Engineer: The target is the D-alanyl carrier protein of Streptococcus pneumoniae, and the binder is a nanobody of 112 residues.

Target sequence: MDIKSEVIEIIDELFMEDVSDMMDEDLFDAGVLDSMGTVELIVEIENRFDIRVPVTEFGRDDWNTANKIIAGIVELQNA

Starting nanobody: EVQLVESGGGLVQAGGSLRLSCVASGIDISDDLMAWYRQPPGNERDWVATIVGDYAVYADSVKGRFTVSRDNAKNTLYLQMNSLEPEDTATYYCWDYDNKIWGQGTLVTVSS

Co-folded model of the target and the binder:
């Protein structure tokens, strides 16, 4: 399963939302994600992709869309 | 036949620029996660950059000098390489994460 499919699946598992048609929409404005949900998302991403997400480098604007989340994962996998 | 074909490589002086192309055939890469990798002579293949939707992320060694883009009408991924250094000498490959295919590669040689 590719990274894009994994991210869509994680969001669906955690928040019961299918974001496949809204990959560039702000997930906070759409009501999919909030501060507590962000913590859950980060933990699941770290486990699923075997990476570490540095909290001091994580900003809302950096991860507020599904495509930005994917880009962040790719960058961290190659750090 | 499904393939990715890179072009635009060649010999360039340090400080110069090149634009690489990766043309896809047999698949549509418009919505795909696409990347550039490079393999320096005698070394392993290293990640260079990935494009995700309209966003791109870059290896630290190329950040600020390289820009990835795509033209969906031409089914083509580009890598604009500026301020080239001898350490950028490598065979450059495009990679499609969605379809899991590599291009054949294009050689870039940067001389001092």
């Amino acid at each position: 399963m590719d990274i894009k499919s994994e991210v869509i699946e994680i969001i669906d598992e955690l928040f019961m939302e299918d974001v496949s048609d809204m990959m560039d929409e702000d997930l906070f404005d759409a009501g999919v994600l909030d501060s507590m949900g962000t913590v859950e998302l980060i933990v699941e991403i770290e486990n699923r992709f075997d990476i570490r997400v540095p909290v001091t480098e994580f900003g809302r604007d950096d991860w507020n869309t599904a495509n930005k989340i994917i880009a962040g994962i790719v960058e961290l996998q190659n750090a | 036949e499904v393939q990715l074909v890179e072009s635009g490589g060649g010999l360039v002086q340090a400080g110069g620029s090149l634009r690489l192309s990766c043309v896809a055939s047999g698949i549509d890469i418009s919505d795909d996660l696409m990347a550039w990798y490079r393999q320096p002579p005698g070394n392993e293949r290293d990640w260079v950059a990935t494009i995700v939707g309209d966003y791109a992320v870059y290896a630290d060694s190329v950040k600020g000098r390289f820009t990835v883009s795509r033209d969906n009408a031409k089914n083509t991924l580009y890598l604009q390489m500026n301020s080239l250094e001898p350490e950028d000498t490598a065979t450059y490959y495009c990679w499609d994460y969605d379809n899991k295919i590599w291009g054949q590669g294009t050689l870039v040689t940067v001389s001092s």

Where is the site, and how does the starting design meet it?

Analyst: The site is mostly helical, joining the target's N-terminal residues with the stretch from Asn67 to Asn78. The binder's Leu33, Trp47, Thr50, Val52 and Val57 cover a nonpolar patch formed by target Ile70, Ala71 and Val74. Binder Asp98 and Lys63 form salt bridges with target Lys4 and Glu75, respectively. Numbering is sequential along each chain and follows no antibody scheme. All structures and binding effects here are computed, not measured.

Engineer: Is p.Tyr97Asp, in CDR3, a favourable replacement for binding?

Analyst: Yes, it is predicted to be favourable, and this mutant becomes the best design so far. Binder Tyr97 rests against target Ile3. Aspartate keeps that contact and adds a hydrogen bond to the Ile3 backbone, which plausibly outweighs the cost of placing a negative charge near target Asp2.

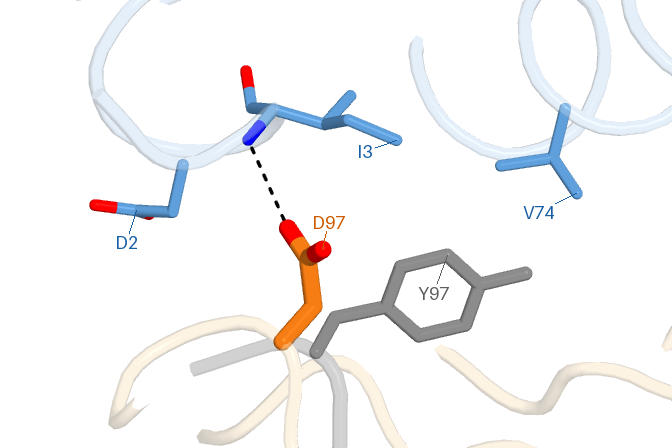
The p.Tyr97Asp replacement, with the old side chain gray, the new one orange, and target Asp2, Ile3 and Val74 blue. Dashes in these pictures mark polar contacts in a single prediction; the discussion ignores those that don't recur across predictions.

Engineer: Added to that, is p.Tyr55Asn in CDR2 expected to enhance or reduce affinity?

Analyst: It is expected to enhance it, and it is carried forward. Both side chains lie against target Lys68. Elsewhere, binder Asp54 no longer sits close to target Asp24, and binder Asp97 loses its packing against target Ile3 while keeping the hydrogen bond. Less repulsion between Asp54 and Asp24 may contribute to the gain.

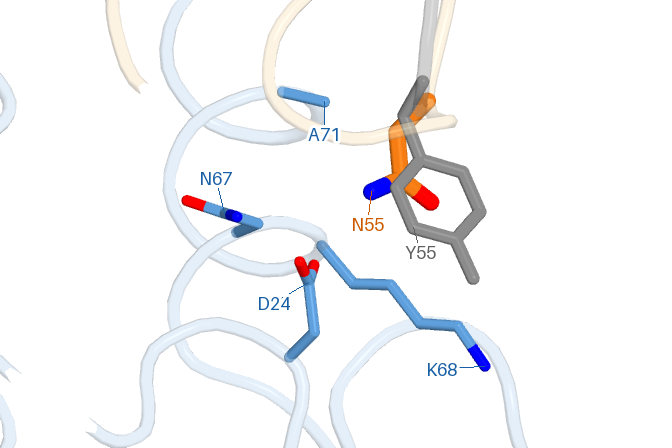
The p.Tyr55Asn replacement beside target Asp24, Asn67, Lys68 and Ala71.

Engineer: Is the effect of p.Gly53Tyr on affinity positive, negative or null?

Analyst: Strongly negative in the prediction, so glycine stays. Binder Gly53, in CDR2, only grazes target Asp24 and Asn67, whereas tyrosine presses against both. More contact need not mean a better fit: there may be too little room, or the loop may need a backbone shape that glycine adopts most easily.

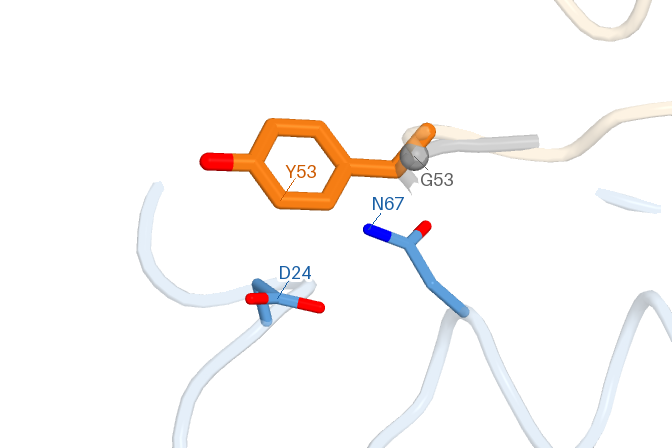
The p.Gly53Tyr replacement with target Asp24 and Asn67.

Engineer: Does the p.Asp31Pro mutant outperform the best design so far?

Analyst: No, its predicted binding is on par, and it is not kept. Binder residue 31, in CDR1, hydrogen-bonds to target Lys4 through its backbone, and proline preserves that bond. This suggests the side chain contributes little.

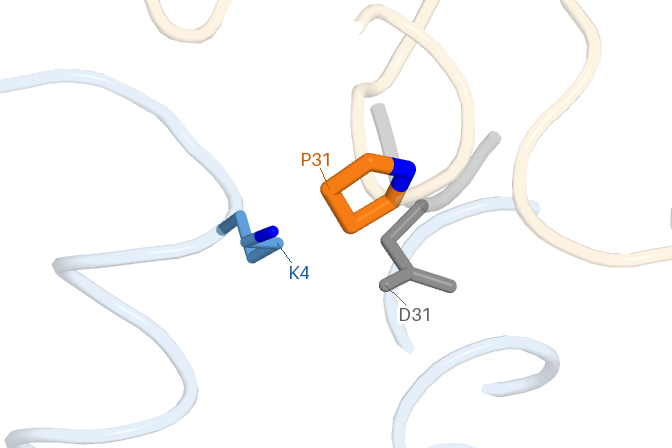
The p.Asp31Pro replacement next to target Lys4.

Engineer: Could you say whether p.Leu33Ala, also in CDR1, favours binding?

Analyst: It is predicted to be unfavourable, so leucine remains. In the best design so far, binder Leu33 nestles against target Ile3 and Ile70, while alanine makes no consistent contact. A methyl group is probably too short to cover that hydrophobic surface.

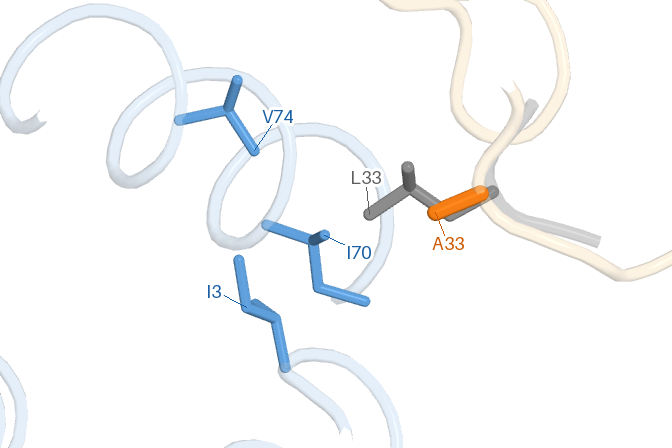
The p.Leu33Ala replacement with target Ile3, Ile70 and Val74.

Engineer: Should p.Val52Asn, in CDR2, raise or lower affinity?

Analyst: It is expected to lower it greatly, and valine stays. Binder Val52 sits against target Asn67, Ile70 and Ala71. Asparagine instead touches target Lys4 and hydrogen-bonds to Asn67, and the nanobody shifts. Binder Leu33 now reaches target Val74, and binder Tyr37 hydrogen-bonds to the Val74 backbone and target Asn78. However, binder Trp47 loses both of those residues, and binder Thr50 loses Val74. The new polar bonds apparently cannot repay the lost nonpolar packing.

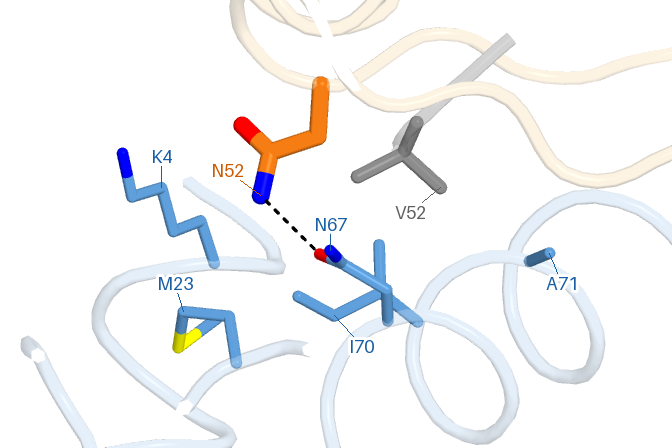
The p.Val52Asn replacement among target Lys4, Met23, Asn67, Ile70 and Ala71.

Engineer: Does p.Gly53Leu have a positive, negative or null effect?

Analyst: The computed effect is large and negative, so it is set aside. Leucine leans on target Asp24, which glycine only skims, and neighbouring binder Val52 loses target Ala71. Together with the tyrosine mutant, this suggests that bulk here, aromatic or aliphatic, disturbs how CDR2 sits.

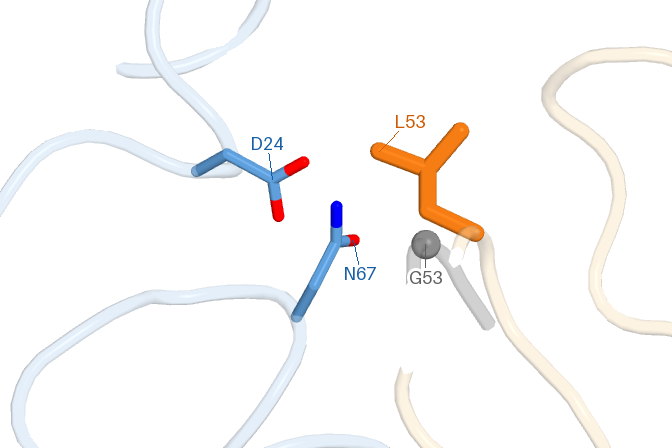
The p.Gly53Leu replacement with target Asp24 and Asn67.

Engineer: Is it fair to say that p.Val52Leu outperforms the best design so far?

Analyst: No, it is predicted to underperform by a wide margin and is dropped. Leucine keeps valine's contacts with target Asn67 and Ile70 but trades Ala71 for Lys4, and binder Leu33 loses target Ile3. Since leucine is also hydrophobic, shape probably matters here too.

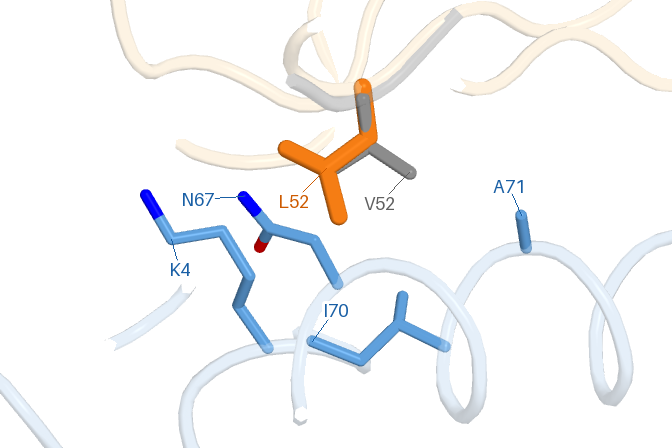
The p.Val52Leu replacement among target Lys4, Asn67, Ile70 and Ala71.

Engineer: Is p.Thr50Ser, in CDR2, a favourable change?

Analyst: Yes, it is predicted to be favourable, and it joins Asp97 and Asn55 in the best design so far. Binder Thr50 lies against target Val74. Serine, a methyl group smaller, hardly reaches it, but binder Leu33 now makes contact with Val74. Removing the methyl may let the leucine settle onto the patch.

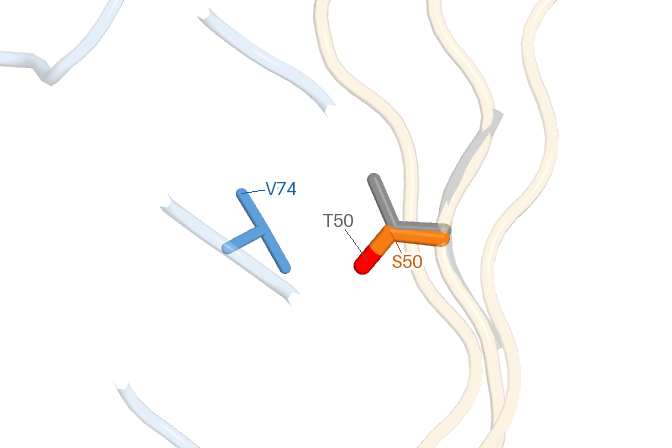
The p.Thr50Ser replacement beside target Val74.

Engineer: Is p.Asp31Glu expected to be affinity-enhancing or affinity-reducing?

Analyst: It is expected to be neither, so aspartate stays. The backbone hydrogen bond to target Lys4 persists, as it does with proline, again suggesting that the main chain does the work at this position.

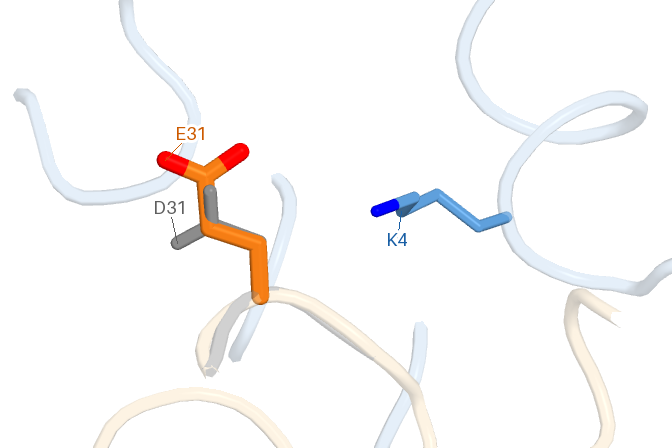
The p.Asp31Glu replacement next to target Lys4.

Engineer: Next along CDR1, is the effect of p.Asp32Tyr positive, negative or null?

Analyst: The predicted effect is strongly negative, and the mutant is discarded. Binder Asp32 only brushes target Lys4, yet with tyrosine the nanobody cannot be placed reliably on the target. So slight a contact does not explain the loss. Aspartate might support the loop's shape, or the ring might not fit.

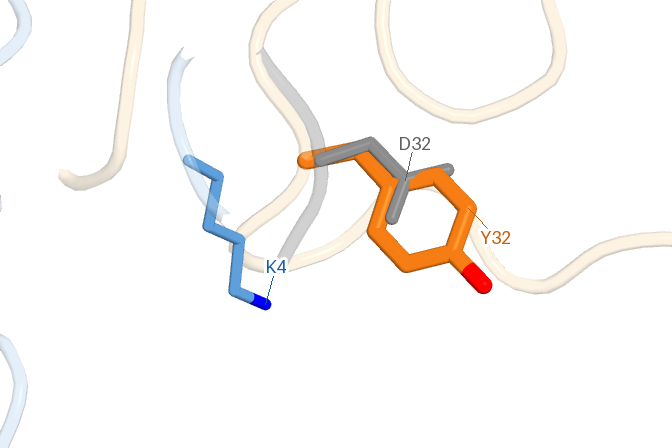
The p.Asp32Tyr replacement with target Lys4.

Engineer: Does p.Asp97Glu do better than the best design so far?

Analyst: No, its modelled binding is worse, so aspartate is retained. Glutamate rests against target Asp2 but lacks the hydrogen bond to the backbone of target Ile3, and binder Lys100 loses its contact with Asp2. The charge is unchanged, so the extra methylene probably carries the carboxylate out of bonding position.

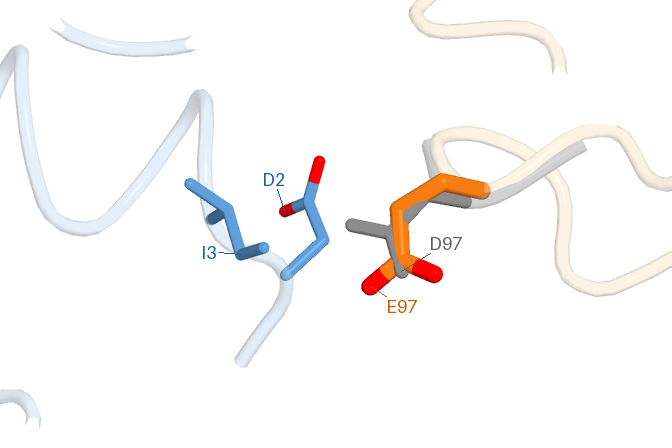
The p.Asp97Glu replacement beside target Asp2 and Ile3.

Engineer: Would p.Val52Ile be favourable for binding?

Analyst: It is predicted to be neutral, and valine stays. Isoleucine keeps target Asn67 and Ile70 and exchanges Ala71 for Lys4. Leucine has those same partners and fares far worse, so they alone do not explain the difference. Isoleucine shares valine's branching at the beta carbon, which may be what fits, although this mutant also carries binder Ser50 and the leucine mutant does not.

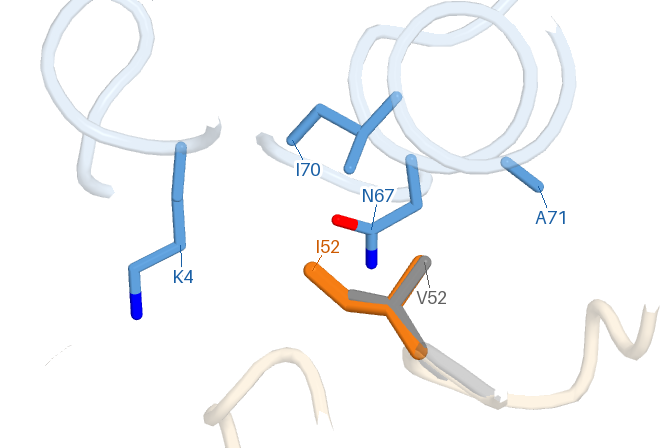
The p.Val52Ile replacement among target Lys4, Asn67, Ile70 and Ala71.

Engineer: Is p.Asn55Phe expected to strengthen or weaken binding?

Analyst: It is expected to weaken it, so asparagine remains. Phenylalanine keeps the contact with target Lys68 and adds one with target Asn67. Both it and the original tyrosine trail asparagine, suggesting that this polar edge of the site suits a small polar side chain better than an aromatic ring.

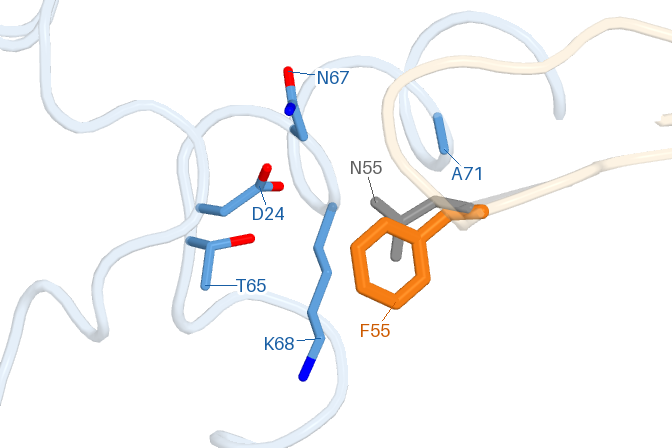
The p.Asn55Phe replacement with target Asp24, Thr65, Asn67, Lys68 and Ala71.

Engineer: In CDR3, is p.Asp98Glu positive, negative or null for affinity?

Analyst: About null in the prediction, and it is not adopted. Binder Asp98 lies against target Lys4 and forms a salt bridge with it, close to the like charge of target Asp2. Glutamate moves its packing to Asp2 but keeps the salt bridge, which may be why either length serves.

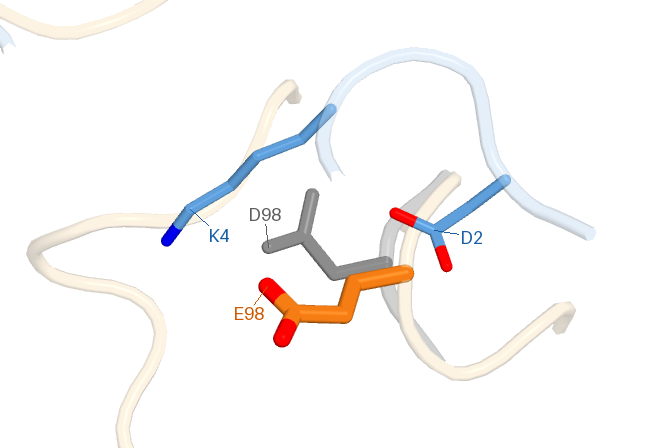
The p.Asp98Glu replacement beside target Asp2 and Lys4.

Engineer: Does the p.Val52Lys mutant outperform the best design so far?

Analyst: No, it is predicted to fall far short, and valine is kept. Valine fits against target Asn67, Ile70 and Ala71, while lysine yields no dependable bound arrangement from which to read contacts. A long, charged side chain is probably costly to bury against this largely nonpolar spot.

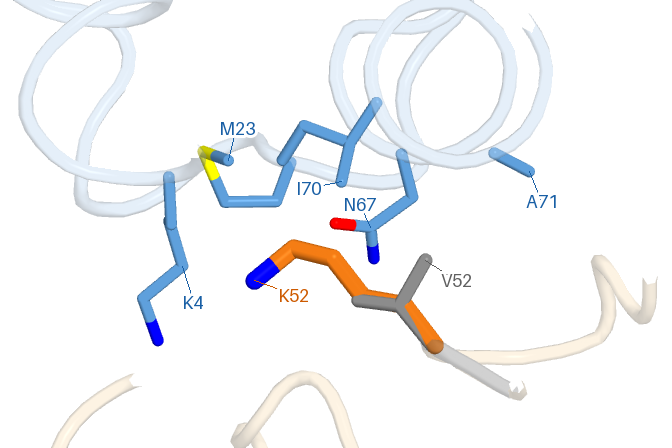
The p.Val52Lys mutant laid onto the earlier design's pose, with target Lys4, Met23, Asn67, Ile70 and Ala71.

Engineer: Which design is best overall?

Analyst: The one carrying p.Thr50Ser + p.Tyr55Asn + p.Tyr97Asp. It is predicted to bind far better than the starting nanobody, and its interface is modelled with confidence.

Final sequence: EVQLVESGGGLVQAGGSLRLSCVASGIDISDDLMAWYRQPPGNERDWVASIVGDNAVYADSVKGRFTVSRDNAKNTLYLQMNSLEPEDTATYYCWDDDNKIWGQGTLVTVSS

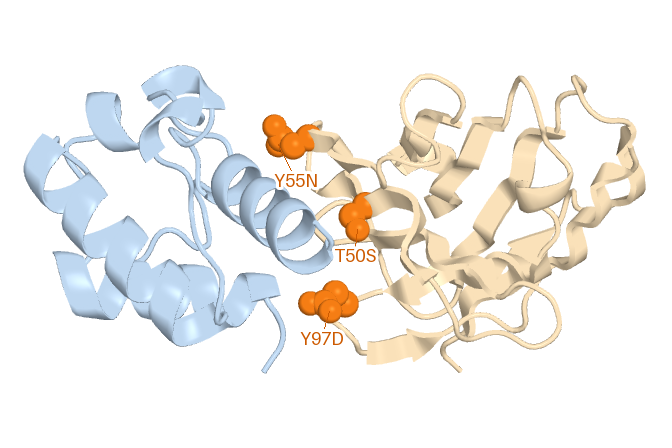
The whole final complex, with the target pale blue, the binder pale orange and the side chains that differ from the start as orange spheres.

Engineer: What does this target want from a binder?

Analyst: The predictions favour a hydrophobic centre, with binder Leu33 covering target Ile3, Ile70 and Val74, and valine or isoleucine at binder position 52 against target Asn67 and Ile70. Binder Trp47 and Val57 extend that surface and binder Lys63 pairs with target Glu75, though no mutant tests these residues. Serine is preferred to threonine at binder position 50, and glycine to bulky residues at 53.

Around that centre, they favour polar residues on the binder: asparagine at 55 beside target Lys68, aspartate at 97 for the backbone of target Ile3, and either acidic residue at 98 for target Lys4. Binder position 31 bonds through its backbone and accepts proline or glutamate. On the binder, the predictions argue against trimming Leu33 to alanine, lengthening Asp97, putting tyrosine at 32 or an aromatic ring at 55, and using asparagine, leucine or lysine at 52.